How does a nanobody grip a surface that mixes greasy side chains on strands with charged groups and backbone hydrogen-bonding sites in loops? That is the problem posed by this site on a ChrR-like cupin domain-containing protein from Pseudomonadota. Every structure and outcome here is computed, and none comes from a binding measurement.

Target sequence, possibly one domain of the protein: MMTAIDRQHSGSHRIDTTLNDWQETGSPGFWMKPIFKDSQTGVSTALMKIDPGAYTPDHAHDQLEEIYVLDGDFYDAEHSYGPGHYCQRAIGAMHEAGSKGGCTMLLMYRR

Starting nanobody: QVQLVESGGGLVQPGRSLRLSCAASGYTLSRRIIAWYRQAPGKQRELVASISSKGTTYYADSVKGRFTISRDNGKNTVYLQMNSLKPEDTAVYYCNVFVFWYWGQGTQVTVSS

Predicted complex (target, then binder):
């Protein structure tokens, strides 16, 4: 477990994600830094980095997925998303993702 | 809650084989990308192999040709067949879903003569 916030319910909390290393995920070229998680509800927030040329095939999640692009671009089968763009995926929605030039994004899972 | 349970580790001599199992309770794996990772003492956790919902696989260069990942959706289980084991394969092995960062206890694999 890294320096992510876990189940905090009082006050304000600050995390400096520059102090954490990028962690490998199950998709080559997709890296993650945890920020917050609630292991009981499954709600979580993380940074995700996609290396240039990386691609992950169709998959789904058990939660509402929200993505906000910080830098670079990523694509799915229907759209390309650049800085300031937002993507929401319904529970169970199958999707793929890739990036030609690399991308950094805020990744959030809700109930 | 979601729980992934790793099993099948052990102490074996170099050149031998082990089969690891990753079983889920609380949710279905069939539409997920599932991956095996390993972590040796003092090292960062590294991706070993992954399998997509349609069966597309990835292997780290260090295990390619020796390890095989597979899934049995009927049993809600993913396997890692590890052949021709080497001392450098010694680690705790974990399975997980893409994009989920809750980790189980893992299963220890020790390859020693």
């Amino acid at each position: 477990m890294m320096t992510a916030i876990d189940r905090q319910h009082s006050g304000s909390h600050r995390i400096d994600t520059t102090l954490n290393d990028w962690q490998e995920t199950g998709s080559p070229g997709f890296w993650m830094k945890p920020i917050f998680k609630d292991s009981q509800t499954g709600v979580s927030t993380a940074l995700m980095k996609i290396d240039p040329g990386a691609y992950t095939p169709d998959h789904a999640h058990d939660q509402l997925e929200e993505i906000y692009v910080l830098d670079g671009d990523f694509y799915d089968a229907e759209h390309s998303y650049g800085p300031g763009h937002y993507c929401q995926r319904a529970i169970g929605a199958m999707h793929e993702a890739g990036s030609k030039g690399g991308c950094t994004m805020l990744l959030m899972y809700r109930r | 809650q979601v729980q992934l349970v790793e099993s099948g580790g052990g102490l074996v001599q170099p050149g031998r084989s082990l089969r690891l199992s990753c079983a889920a309770s609380g949710y279905t794996l069939s539409r997920r990308i599932i991956a095996w990772y390993r972590q040796a003492p003092g090292k960062q956790r590294e991706l070993v192999a992954s399998i997509s919902s349609k069966g597309t696989t990835y292997y780290a260069d260090s295990v390619k040709g020796r390890f095989t990942i597979s899934r049995d959706n009927g049993k809600n289980t993913v396997y890692l067949q590890m052949n021709s084991l080497k001392p450098e394969d010694t680690a705790v092995y974990y399975c997980n879903v893409f994009v989920f960062w809750y980790w189980g206890q893992g299963t220890q694999v020790t390859v020693s003569s």

Numbering runs sequentially along each chain and follows no antibody scheme. Each candidate carries changes to the binder and is compared with its parent, the incumbent, which is the best design so far.

What does p.Tyr58Arg do in CDR2?

Prediction: The candidate is predicted to bind far more weakly. Tyr58 rests against target Pro28, whereas the arginine version cannot be placed reliably on the target. An aromatic face probably suits proline better than a flexible, charged chain does.

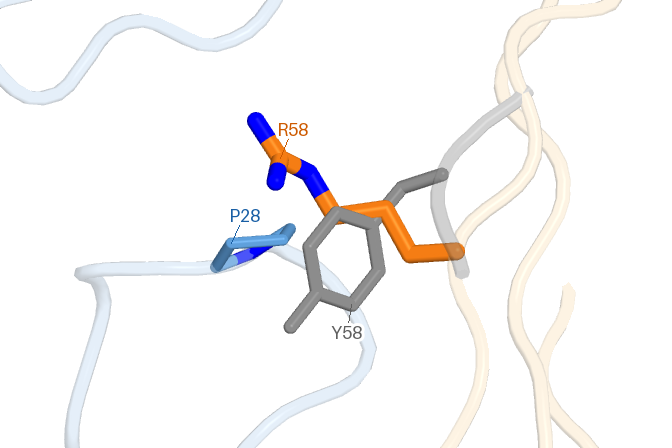
The change p.Tyr58Arg beside target Pro28, with the old side chain gray, the new one orange and the target blue. Here and below, any dashes link polar atoms that lie close in one sampled model; the text goes by what most predictions agree on, which may be fewer bonds.

How does p.Phe98Trp fare in CDR3?

Prediction: Predicted affinity decreases sharply. Phe98 nestles among target Thr25, Ser27, Phe30, Met48 and His59. With tryptophan no convincing complex emerges, perhaps because the double ring does not fit there.

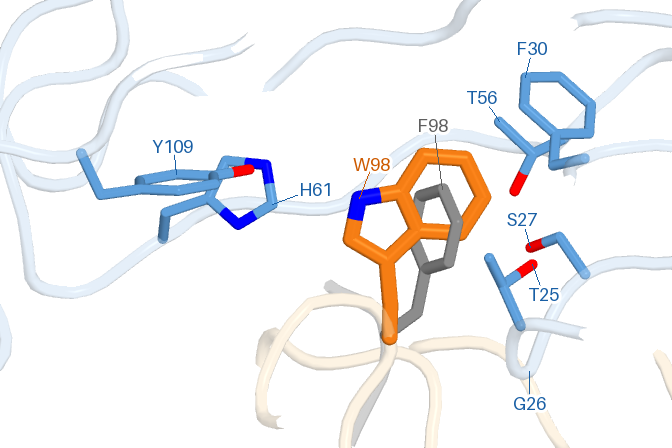
The change p.Phe98Trp among target Thr25, Ser27, Phe30 and His61.

What follows from p.Trp101Phe, also in CDR3?

Prediction: The predicted effect is positive, and this candidate becomes the incumbent. Trp101 touches target Met32, Pro34, Lys37 and Ser44. Phenylalanine keeps Pro34 and Ser44, reaches Thr45, Ala46 and Tyr109, and hydrogen-bonds through its backbone to Lys37. Binder Phe100 also gains contact with target Thr25 and Met32, suggesting that the smaller ring lets the loop settle closer.

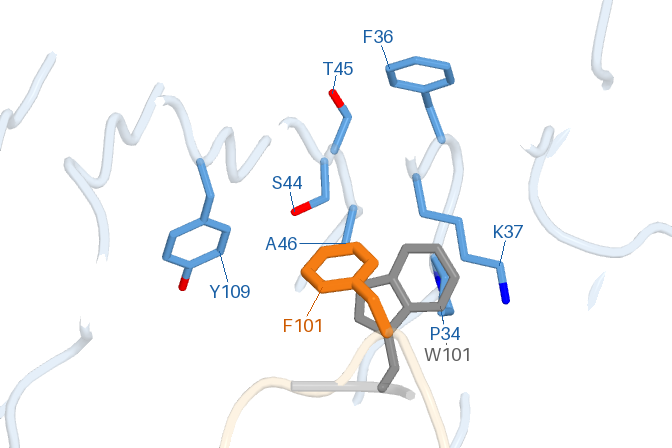
The change p.Trp101Phe with target Pro34, Lys37, Ser44 and Ala46.

And p.Val99Leu in the same loop?

Prediction: This is predicted to diminish binding. Leucine keeps valine's contacts with target Leu107 and Tyr109 but trades Met32 and His61 for Thr25 and Met48. Binder Phe98 and Phe100 both lose contacts, so the longer chain may displace its neighbors.

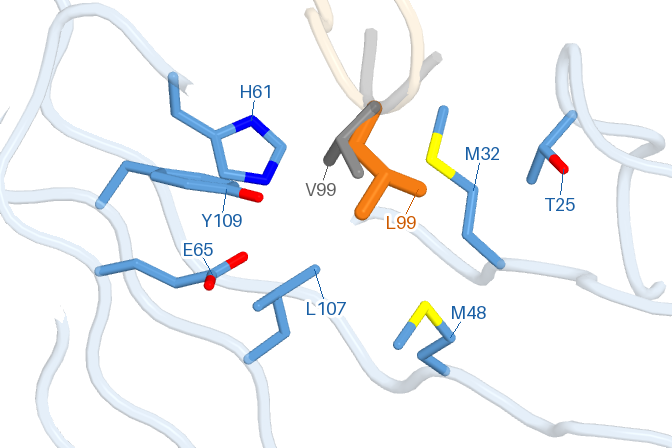
The change p.Val99Leu near target Met48, His61, Leu107 and Tyr109.

What happens with p.Phe98Ile?

Prediction: By the model, this candidate is much less likely to bind, and its placement is uncertain. Isoleucine is hydrophobic too, but its branched shape presumably cannot replace a flat ring against target Phe30 and His59.

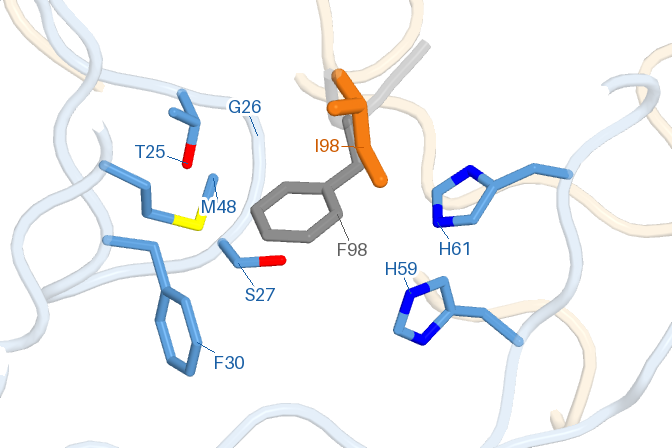
The change p.Phe98Ile amid target Phe30, Met48 and His59.

What is the effect of p.Phe100Leu in CDR3?

Prediction: The predicted effect is strongly negative. Phe100 lies across target Glu24, Thr25 and Met32, while leucine only grazes Met32, apparently lacking the reach. Binder Val99 also loses contact with target His61.

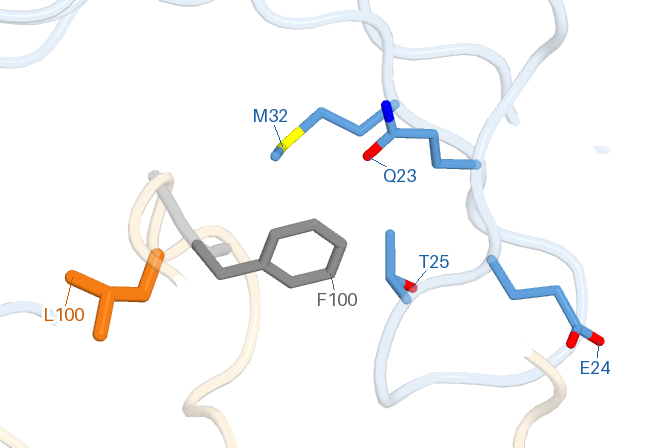
The change p.Phe100Leu beside target Gln23, Glu24, Thr25 and Met32.

How do p.Tyr27His and p.Ile33Thr act together in CDR1?

Prediction: Predicted affinity decreases greatly. In the incumbent, Tyr27 meets target Asp62 and Ile33 meets target His59. The candidate has no dependable bound arrangement, and the loss cannot be assigned to either change alone.

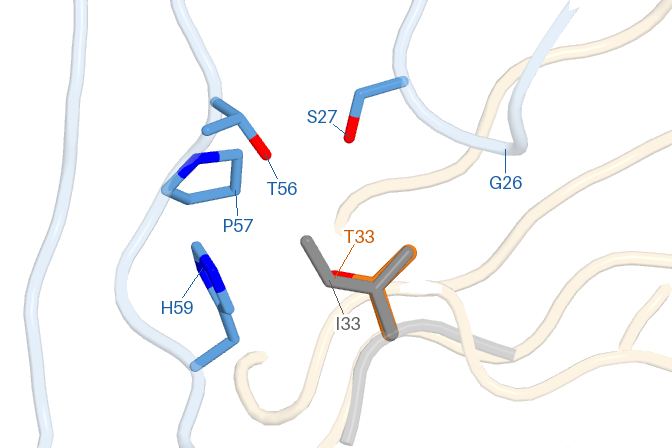
The change p.Ile33Thr, overlaid on the incumbent's pose, near target Pro57 and His59.

What about p.Tyr27Asn alone?

Prediction: The candidate is predicted to bind more tightly, so Asn27 is carried forward. Tyrosine simply leans on target Asp62, while asparagine keeps that contact and adds a hydrogen bond. Pairing an amide with the carboxylate plausibly outweighs the packing that binder Arg32 loses against target Ala60 and His61.

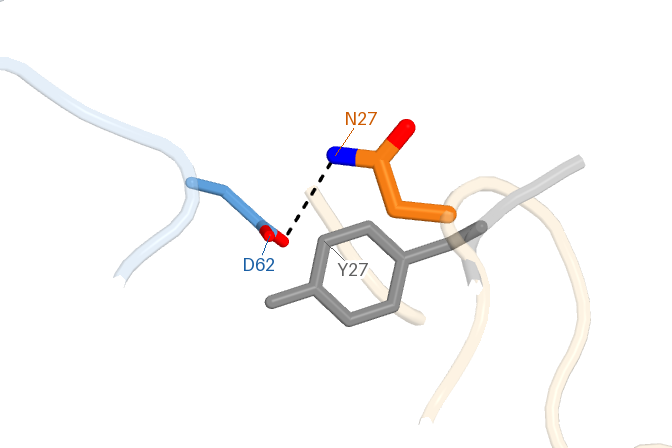
The change p.Tyr27Asn next to target Asp62.

What does p.Ile33Arg do in CDR1?

Prediction: It is predicted to diminish binding severely. Arginine hydrogen-bonds to target Thr56 and the Gly26 backbone, but gives up isoleucine's contact with His59. The bond between binder Gln44 and target Asp21 also disappears. The new bonds may not repay the cost of partly burying a charge.

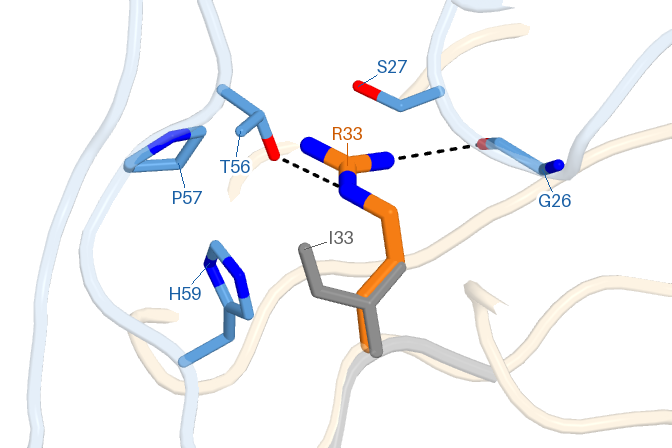
The change p.Ile33Arg with target Gly26, Ser27, Thr56 and His59.

How does p.Phe98His compare with the incumbent?

Prediction: It is predicted to bind more weakly. Histidine retains target His59 and forms a backbone-to-backbone hydrogen bond with Gly26, but no longer packs against Thr25, Ser27, Phe30 or Met48. A smaller, polar ring seems a poor match for this partly greasy spot.

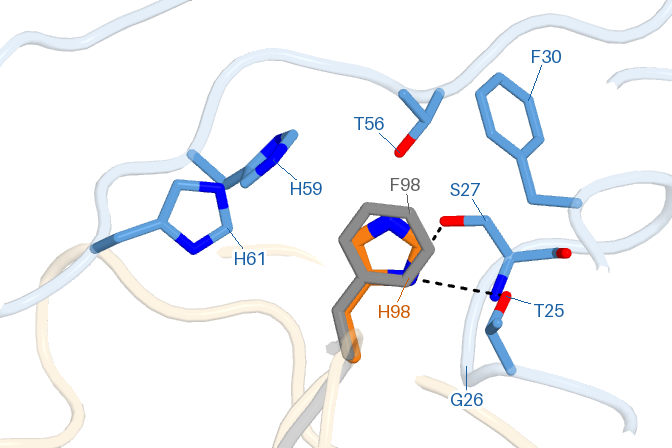
The change p.Phe98His among target Gly26, Phe30 and His59.

What comes of pairing p.Ile34Val in CDR1 with p.Phe101Leu?

Prediction: Predicted affinity increases, and both changes join the incumbent. Neither residue at position 34 makes lasting contact with the target. Leu101 lets go of target Thr45 and Tyr109 but keeps Met32, Pro34, Ser44, Ala46 and the backbone hydrogen bond to Lys37. Binder Tyr102 gains target Gly42 and a hydrogen bond to the Val43 backbone, while binder Phe100 loses target Gln23, Glu24 and Thr25. CDR3 appears to reseat itself, though neither change can be credited separately.

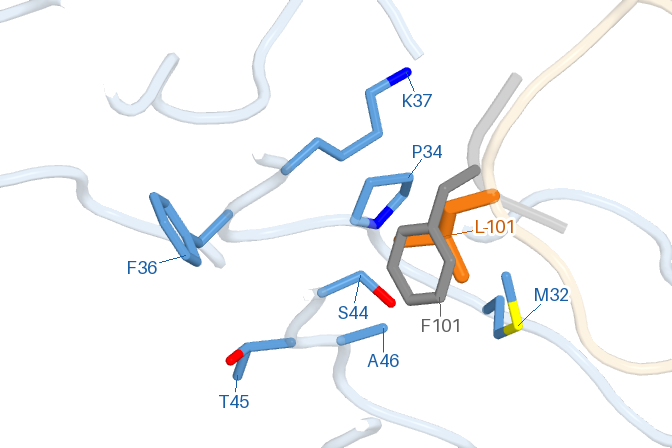
The change p.Phe101Leu against target Met32, Pro34, Lys37 and Ser44.

What if p.Ser52Arg in CDR2 accompanies p.Leu101Pro?

Prediction: The model makes this candidate far less likely to bind, and finds no clear way to seat it. Ser52 only brushes target Pro57, and arginine adds bulk there. Proline lacks a backbone NH and could upset the bond to target Lys37. Either change might be responsible.

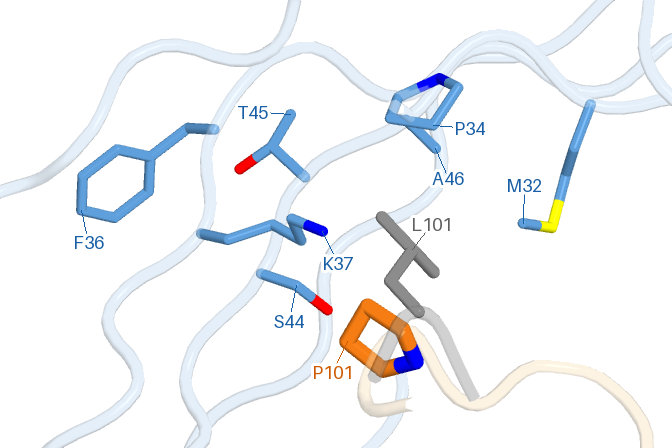
The change p.Leu101Pro, overlaid on the incumbent's pose, near target Pro34 and Lys37.

Where do p.Asn27Arg and p.Leu101Ile lead?

Prediction: The predicted effect is negative. Arg27 still touches target Asp62 but, despite its opposite charge, loses the hydrogen bond. Ile101 preserves most of leucine's packing, yet misses target Ala46 and the backbone bond to Lys37. Both losses may contribute.

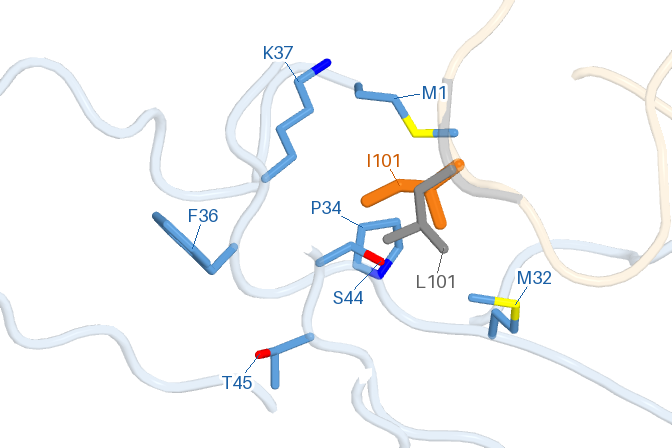
The change p.Leu101Ile with target Met32, Pro34, Lys37 and Ser44.

What does p.Phe98His do now that the binder carries Val34 and Leu101?

Prediction: Predicted affinity decreases steeply. Histidine loses all of phenylalanine's packing and only skims target His61. The backbone bond from binder Leu101 to target Lys37 goes as well, suggesting that Phe98 helps position the rest of the loop.

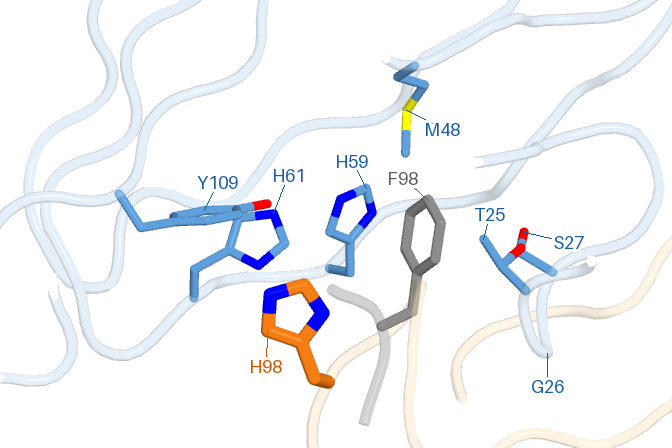
The change p.Phe98His near target Met48, His59 and His61.

How does the combination of p.Tyr58Leu and p.Val99Tyr behave?

Prediction: It is predicted to bind much more weakly, with no trustworthy bound structure. One change removes the ring on target Pro28, and the other puts a large ring where valine meets target Met32, His61 and Tyr109. Lost packing and crowding are both possible causes.

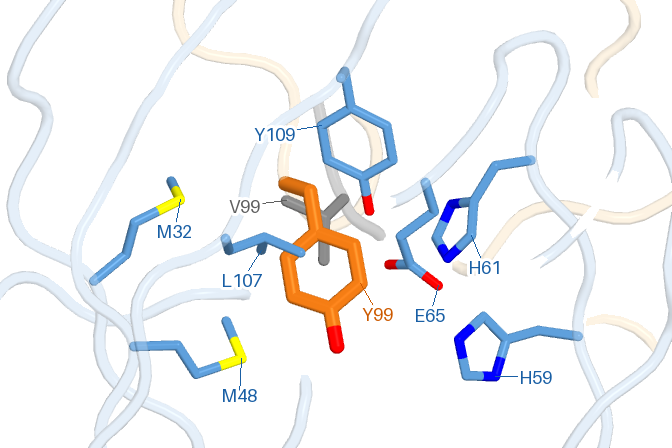
The change p.Val99Tyr among target Met32, His61 and Tyr109.

What results from p.Asn27Tyr with p.Arg32Phe in CDR1?

Prediction: The pair is predicted to diminish binding greatly, leaving the complex poorly defined. Asn27 hydrogen-bonds to target Asp62, while Arg32 forms a salt bridge with it and bonds to the target's Ala60 backbone. Removing both polar partners of Asp62 is probably costly, although their shares cannot be separated.

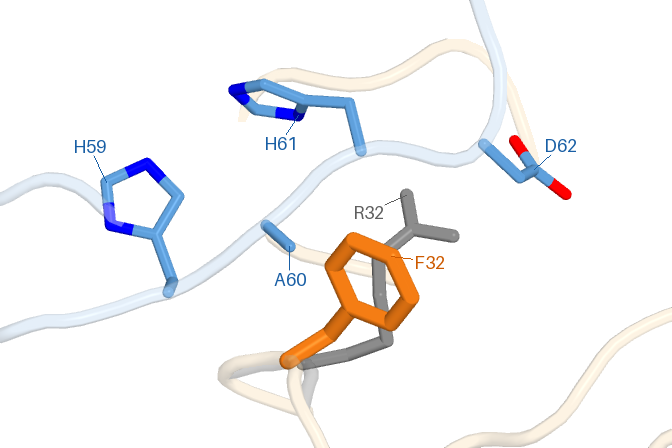
The change p.Arg32Phe, overlaid on the incumbent's pose, beside target Ala60, His61 and Asp62.

The best design overall carries p.Tyr27Asn, p.Ile34Val and p.Trp101Leu relative to the start. It is predicted to bind far more tightly than the starting nanobody, with a confidently modelled interface.

Its sequence: QVQLVESGGGLVQPGRSLRLSCAASGNTLSRRIVAWYRQAPGKQRELVASISSKGTTYYADSVKGRFTISRDNGKNTVYLQMNSLKPEDTAVYYCNVFVFLYWGQGTQVTVSS

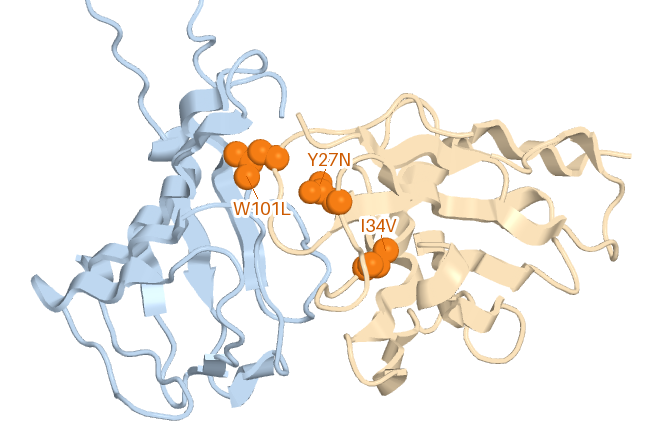
The final complex, with the target pale blue, the binder pale orange and side chains that differ from the start as orange spheres.

What, then, does this target want from a binder?

The predictions favor a hydrophobic CDR3 of closely matched shape. Binder Phe98 sits against target Phe30, Met48 and His59, and a compact Val99 lies beside target His61 and Tyr109. Phenylalanine is preferred to leucine at binder position 100, although it has no steady target contact in the final design. At 101, leucine or phenylalanine covers target Pro34 and Ala46 while allowing the backbone bond to Lys37.

Around this core, the predictions favor binder Asn27 and Arg32 as polar partners for target Asp62, binder Ile33 against target His59, and binder Tyr58 on target Pro28. They argue against tryptophan, isoleucine or histidine at 98, extra bulk at 99, and arginine at 33 or 58. A new hydrogen bond appears to help when the residue stays well packed, but does not make up for giving up its main hydrophobic contacts.